A surface made largely of loops poses an awkward chemical problem. Hydrophobic side chains lie among arginines, serines and exposed backbone, so a binder has to cover the nonpolar parts without depriving the polar ones of hydrogen bonds. Here that surface belongs to a phosphodiester glycosidase domain-containing protein from Nitrobacteraceae, and its partner is a 67-residue minibinder with three strands and two helices. Every structure and effect on binding below is a plausible computed estimate, not a measurement.

Target sequence: MAATAALAAVAELALSGGALQAAQFNWVAIAPHVSVLRQATYKTPSGAEIKFTAVRFHLGYVRLRLVGTAEAVAAGREVKDGIAKSIVNGEQKAELLSYSLEGVFGHLKDKPLVLGAVGWAVSQRSPVQLGLLKIKGHTASNLVARSTFSAVLCLHDEAGYPGYDATVPVLFSSNDITKLNPRAAKCRDAVQVGPRIVEEGARRGITEAELRTPRYQRGIFFVDDPHRNDWPEKSRDSARNGYLLVTHNKVHLYDLQTMLLEKDLYNGGDPHWAVNVAGDDQTGLLINDGAEPELIENTLATVGSALIVEHRNN

Starting binder, which serves as the current lead: MITPDVKKDKNGVIKAFLFYEDGKYIGEAEYNKEQVKLILEVSFGVDTSKLSNDELAKAIVESLKKD

The predicted pose of the binder on its target:
Amino acid sequence: MAATAALAAVAELALSGGALQAAQFNWVAIAPHVSVLRQATYKTPSGAEIKFTAVRFHLGYVRLRLVGTAEAVAAGREVKDGIAKSIVNGEQKAELLSYSLEGVFGHLKDKPLVLGAVGWAVSQRSPVQLGLLKIKGHTASNLVARSTFSAVLCLHDEAGYPGYDATVPVLFSSNDITKLNPRAAKCRDAVQVGPRIVEEGARRGITEAELRTPRYQRGIFFVDDPHRNDWPEKSRDSARNGYLLVTHNKVHLYDLQTMLLEKDLYNGGDPHWAVNVAGDDQTGLLINDGAEPELIENTLATVGSALIVEHRNN
Amino acid sequence: MITPDVKKDKNGVIKAFLFYEDGKYIGEAEYNKEQVKLILEVSFGVDTSKLSNDELAKAIVESLKKD
Repeated sequence: MAATAALAAVAELALSGGALQAAQFNWVAIAPHVSVLRQATYKTPSGAEIKFTAVRFHLGYVRLRLVGTAEAVAAGREVKDGIAKSIVNGEQKAELLSYSLEGVFGHLKDKPLVLGAVGWAVSQRSPVQLGLLKIKGHTASNLVARSTFSAVLCLHDEAGYPGYDATVPVLFSSNDITKLNPRAAKCRDAVQVGPRIVEEGARRGITEAELRTPRYQRGIFFVDDPHRNDWPEKSRDSARNGYLLVTHNKVHLYDLQTMLLEKDLYNGGDPHWAVNVAGDDQTGLLINDGAEPELIENTLATVGSALIVEHRNN
Repeated sequence: MITPDVKKDKNGVIKAFLFYEDGKYIGEAEYNKEQVKLILEVSFGVDTSKLSNDELAKAIVESLKKD
């Protein structure tokens, strides 16, 4: 762990030239092809501060899937002590823990490496997903007509590298779904999210409605462009990295766009696209890299669905 | 403001939540009776063991409105 972090920090300083500031993005490996930035700080040129934790995972070596919070809880319905049993006894919010990331994690039979909130629950006490939720080809919740929920995060399998099927995250507009785009019909899993904030490696314009959004804690899913076009076509290494980020402070999406465009975040790659996937008290990330899972934010918040990052079993 | 309602089959059994924002339908989510009972019991502390289908539907809508 420490040796890997030190090597990454040195490489970033050498690549960036180091003239303006020390490396801000010291990725630490927590598993093969999965790295984390814990409790990092970024300051925009205008002085806005973003405190965040992010996980990076190489899409050629992990599997991504969605789980609905209500389905996860129902599948593990043997909450032995009924409504009130809590892993964290002594807290007066014990029943709410059943629908938090920690609660969902506890009910999953196979414990993932990373579990992150995506989408929005309709309320603090109901795990019903507001917006499109599709899991294993089955739509559990339909698209909603809400302007800020302007995108759909789509996970689908493609014929991949020899001996390995890739999970490919693709970002559609909600209009693509409404217009019955045939590529969107192929999504294995899908969740309505938004807004999109980076597109084609550039800042996505913020509409009047999006500019009225106050500062919140934010969850962001994003991918890079690793510029490995000269890499052998047969190599899994040519796949993009996926990322899941949560902020620890309340931030404006505009400031997040600024950070997400920093090339140093991508270790020699470039930004590709980014979408807001969670907000306010429904922002959460759980990292399972040791004896006990680390719950990064909002341990008591109900989530409507979650993204699972796991090792592939090839 | 999101206002939920329920969709029922011919036997009064809950099949979905319907979502309205400021009175306008914006979408729905498929949920069955057992999922609704679980939400009521776990999230709202409601004993559902003797509730009819109509009573379950009323209870979940009332509970979500208070939330």

Design 1 makes the binder substitutions I26→T, F44→D and D67→A, and predicted affinity falls. In the lead, I26 on strand 3 rests against target V144 and pairs its backbone with target A145. F44 and D67 both lie against target R125, and D67 hydrogen-bonds to target S123. The variant cannot be placed reliably, so loss of this packing is only an inferred cause.

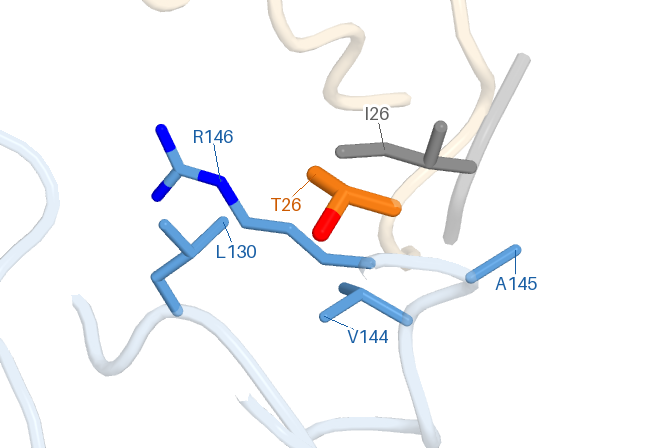
I26→T is overlaid on the earlier pose near target V144 and A145, with the old side chain gray, the new one orange and target residues blue. The close-ups each come from a single predicted structure, whose polar contacts are dashed; the discussion ignores those that don't recur across predictions.

Design 2, with A29→S, E30→N and F44→Y, is a far better predicted binder. On strand 3, A29 simply touched target S141, whereas serine hydrogen-bonds to it and to the backbone of target Q129. N30 keeps the backbone pairing with target A140. On helix 1, Y44 extends the ring's contact from target R125 to S126. Added hydroxyls plausibly suit these polar surroundings, though no single substitution can take the credit. This becomes the current lead.

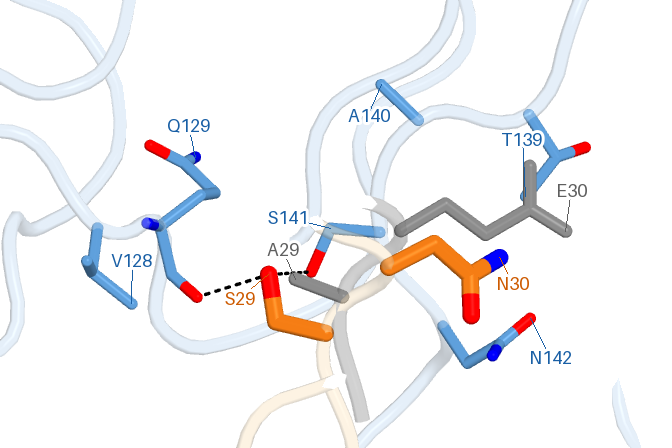
A29→S and E30→N are shown with target Q129, A140 and S141.

Design 3 alters helix 2 with D54→E, I60→L and L64→I, and predicted affinity falls. Positions 54 and 60 have no persistent target contact. I64 settles against target V122 and S126, which leucine only grazed, but binder S29 loses both its hydrogen bonds. That loss may outweigh the local gain, and the lead stands.

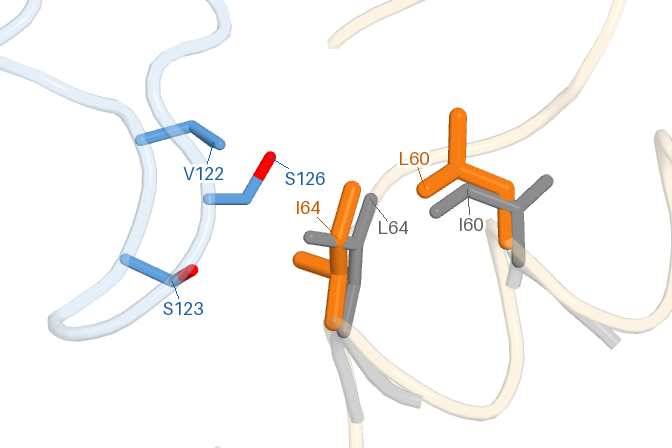
L64→I and I60→L are shown with target V122, S123 and S126.

Design 4 combines F19→S, I26→A and E41→D and is a far poorer predicted binder. In the lead, F19 on strand 2 covers target V122, V128 and L130, I26 covers target V144 and A145, and E41 on helix 1 forms a salt bridge with target R77. No dependable pose emerges, but all three side chains are shorter and may fall short of those partners.

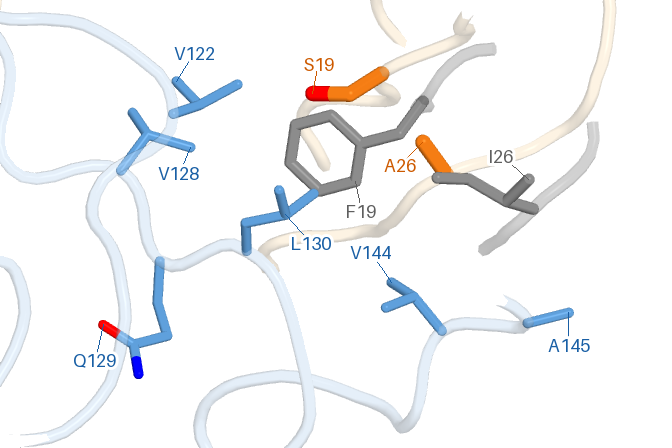
I26→A and F19→S are overlaid on the earlier pose near target V122, V128, L130 and V144.

With I26→Y and L38→Y in design 5, predicted affinity falls sharply. The lead's L38, on helix 1, meets the target helix at V73, A74 and R77, while I26 sits on target V144 and A145. Tyrosine may be too bulky or polar for one or both places, although the variant's binding geometry is uncertain.

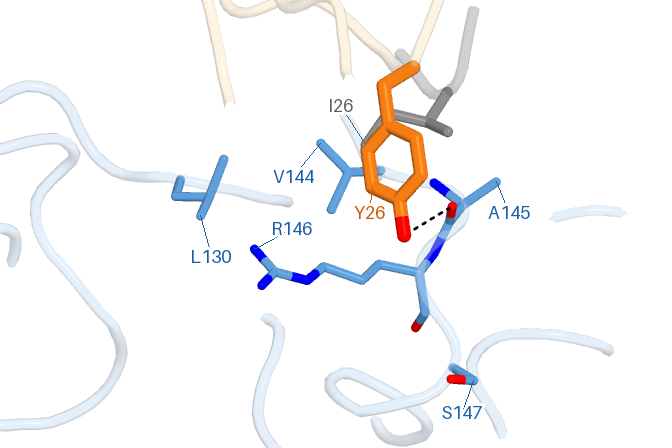
I26→Y is shown among target L130, V144, A145 and R146.

Design 6 carries V42→P and D67→E and is a much poorer predicted binder. V42 had contacted target L97 and Y99, and the terminal D67 had hydrogen-bonded along target S123 to R125. Proline lacks a backbone NH and could distort helix 1, while glutamate's extra carbon could displace the carboxylate. Without a trustworthy pose, both ideas remain conjecture.

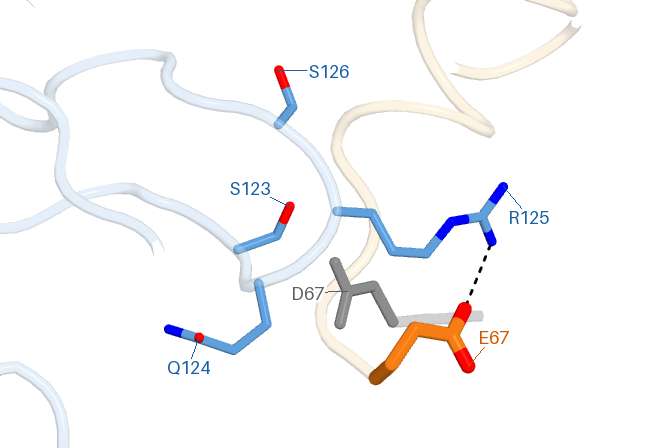
D67→E is shown beside target S123, Q124 and R125.

Design 7 pairs V13→D with L64→I, and predicted affinity rises. Loop position 13 makes no lasting target contact. As in design 3, I64 engages target V122 and S126, and binder Y44 gains a hydrogen bond to the S126 backbone, but this time binder S29 keeps its bonds. The same substitution can thus belong to a gain or a loss, depending on its companions. Both substitutions enter the current lead.

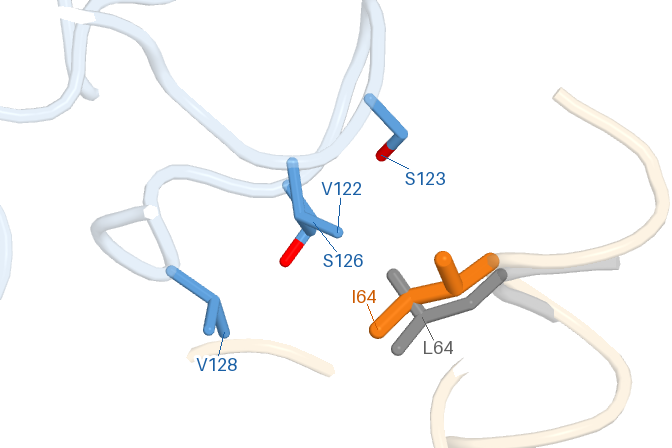
L64→I is shown with target V122 and S126.

Design 8, bearing F19→V, E28→V and V42→A, is a far poorer predicted binder. V19 merely brushes target L130, giving up the ring's coverage of V122 and V128. A42 still reaches target Y99 but loses L97. V28 retains backbone pairing with target N142, so the reduced hydrophobic contact at binder positions 19 and 42 is the likelier explanation.

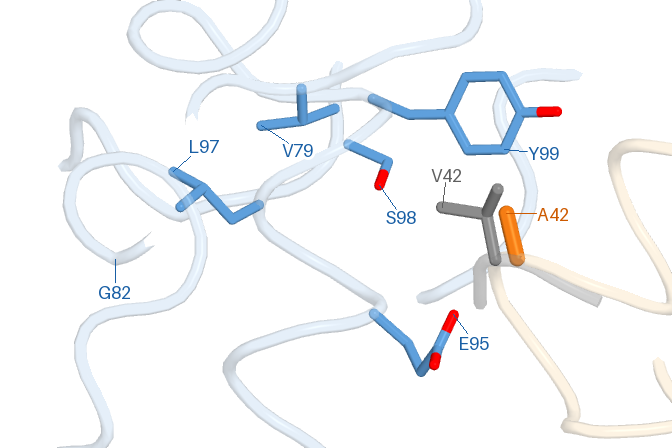
V42→A is shown near target L97 and Y99.

In design 9, F17→K and E21→G send predicted affinity steeply down. Both positions are on strand 2, where F17 had leaned on target V128 and E21 had formed a salt bridge with target R146. The new placement is unresolved. Presumably lysine's charge suits the nonpolar contact poorly, while glycine removes the ion pair and may loosen the strand.

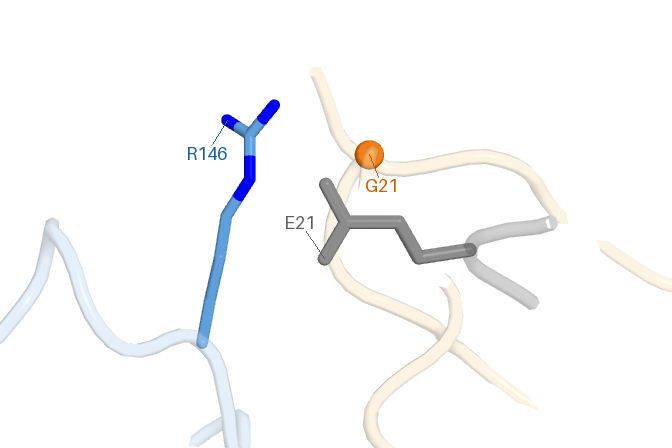
E21→G is overlaid on the earlier pose beside target R146.

Design 10 introduces F19→Q, E21→R and D47→N, giving a much poorer predicted binder. Polar Q19 only skims the target's V122, V128 and L130 patch. R21 trades the salt bridge for a like charge near target R146, which it hardly contacts. Since loop position 47 has no stable target partner, the two strand substitutions probably account for the fall.

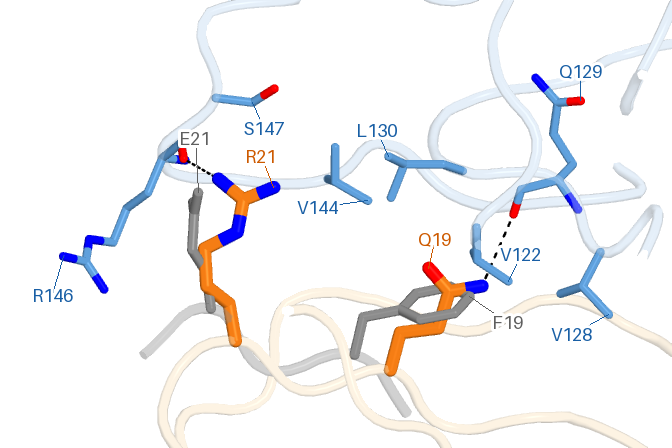
F19→Q and E21→R are shown with target V122, V128, L130 and R146.

Design 11 makes F17→I, N30→L and I64→V, and predicted affinity is essentially unchanged. I17 still meets target V128, suggesting that a ring is dispensable there. L30 gains packing and backbone pairing with target A140, while V64 keeps target V122 but loses S126. Gains and losses may cancel, and the lead is retained.

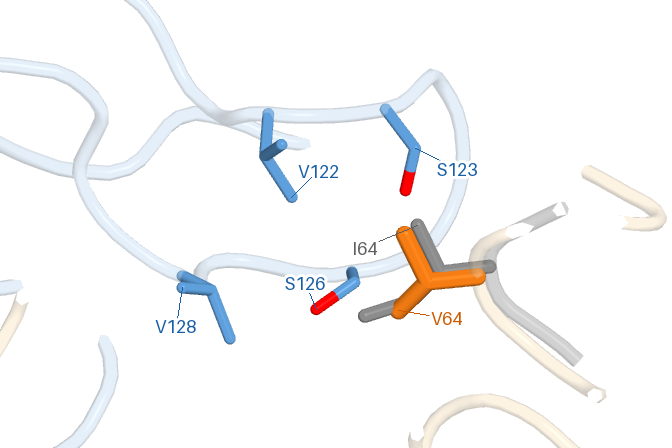
I64→V is shown with target V122 and S126.

Design 12, with Y31→I, Y44→F and I64→L, is a far poorer predicted binder. Loop residue Y31 had contacted target V128 and hydrogen-bonded to the Q129 backbone, whereas isoleucine scarcely reaches V128. F44 stays against target R125 but loses both packing and a hydrogen bond with S126, and L64 makes only glancing contacts. Together the substitutions seem to loosen several holds on one target loop.

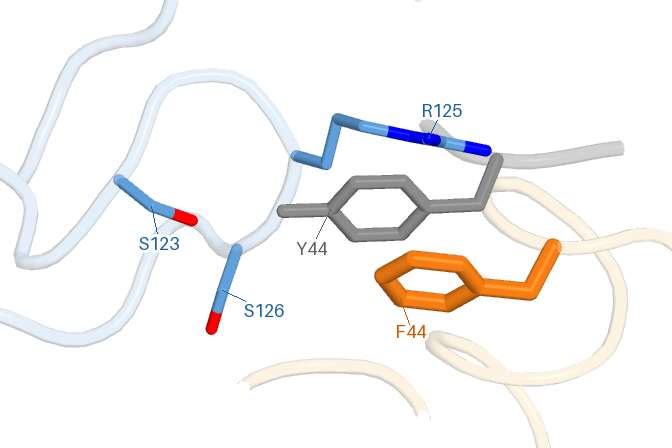
Y44→F is shown beside target R125 and S126.

With F17→L, L51→M and I60→L in design 13, predicted affinity rises. L17 preserves the contact with target V128, and positions 51 and 60 have no consistent target partner. Elsewhere, binder I2 gains target V122 and binder L38 gains target V73. Binder S29 now bonds to the backbone of target N142, but hydrogen bonds to target Q129 and the backbone pairing of binder E28 disappear. These mixed shifts do not clearly explain the improvement. All three substitutions pass into the current lead.

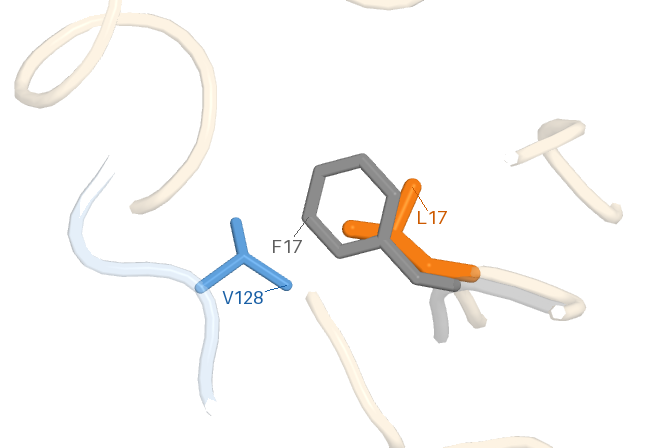
F17→L is shown against target V128.

Design 14 contains I26→L and D67→A, and predicted affinity falls markedly. L26 keeps target V144 and the backbone bond to A145, yet no longer packs against A145. A67 still touches target R125 but loses the hydrogen bonds to S123 and the R125 backbone. Either the altered branching or the missing carboxylate could be responsible, or both.

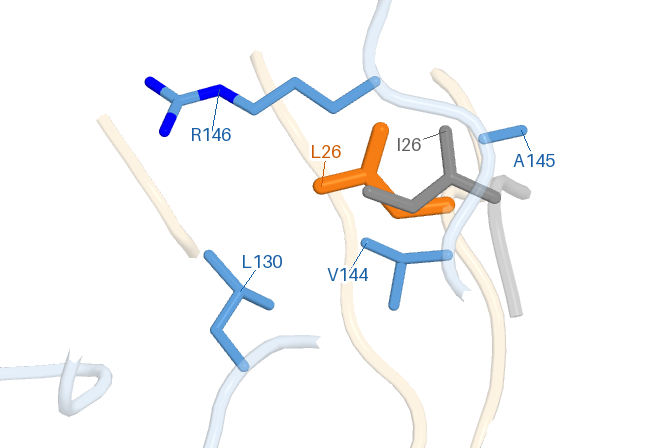
I26→L is shown with target V144 and A145.

Design 15 brings together L17→M, I39→V and I64→K and is a far poorer predicted binder. In the lead, L17 meets target V128, I39 on helix 1 meets target P127, and I64 meets target V122 and S126. Placing a charge beside V122 is a plausible cost, but the complex is too uncertain to separate this from the other changes.

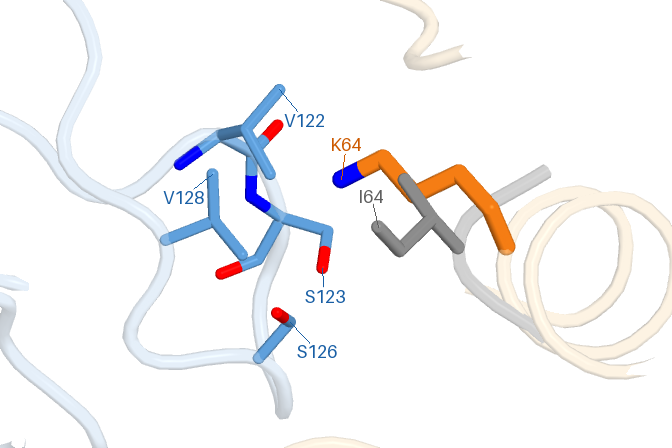
I64→K is overlaid on the earlier pose near target V122 and S126.

The best design overall is design 13, a far better predicted binder than the start, with a confidently modelled interface. It carries V13→D, F17→L, A29→S, E30→N, F44→Y, L51→M, I60→L and L64→I.

Its sequence is: MITPDVKKDKNGDIKALLFYEDGKYIGESNYNKEQVKLILEVSYGVDTSKMSNDELAKALVESIKKD

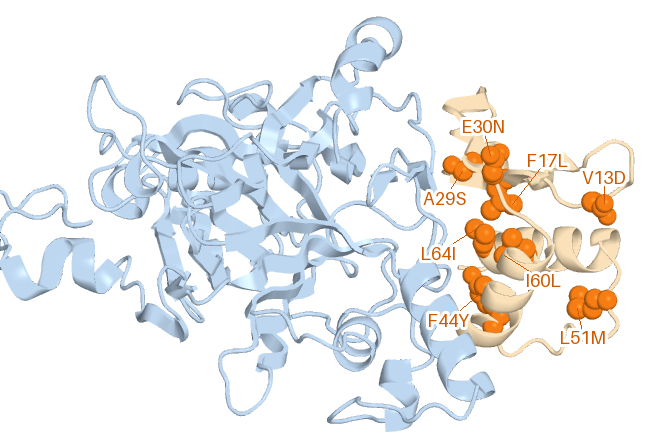
The whole final complex shows the target in pale blue and the binder in pale orange, with side chains that differ from the start as orange spheres.

For this target, the predictions favor closely fitted hydrophobic contacts supported by specific polar ones, although each preference is inferred from grouped substitutions. The binder's sheet does best with a large nonpolar F19 over target V122, V128 and L130, and with I26 against target V144 and A145. Binder position 17 accepts phenylalanine, isoleucine or leucine. On the binder's helices, the predictions favor keeping aliphatic L38, I39 and V42, with isoleucine or perhaps valine at position 64.

The favored polar groups are acids at binder positions 21 and 41, facing target R146 and R77, a small hydroxyl at position 29 beside target S141, and Y44 and D67 along target S123 to S126. The predictions argue against shrinking position 19 or making it polar, reshaping position 26, putting tyrosines at 26 and 38 together, introducing proline into helix 1, placing lysine at 17 or 64, and removing the acids that engage the target.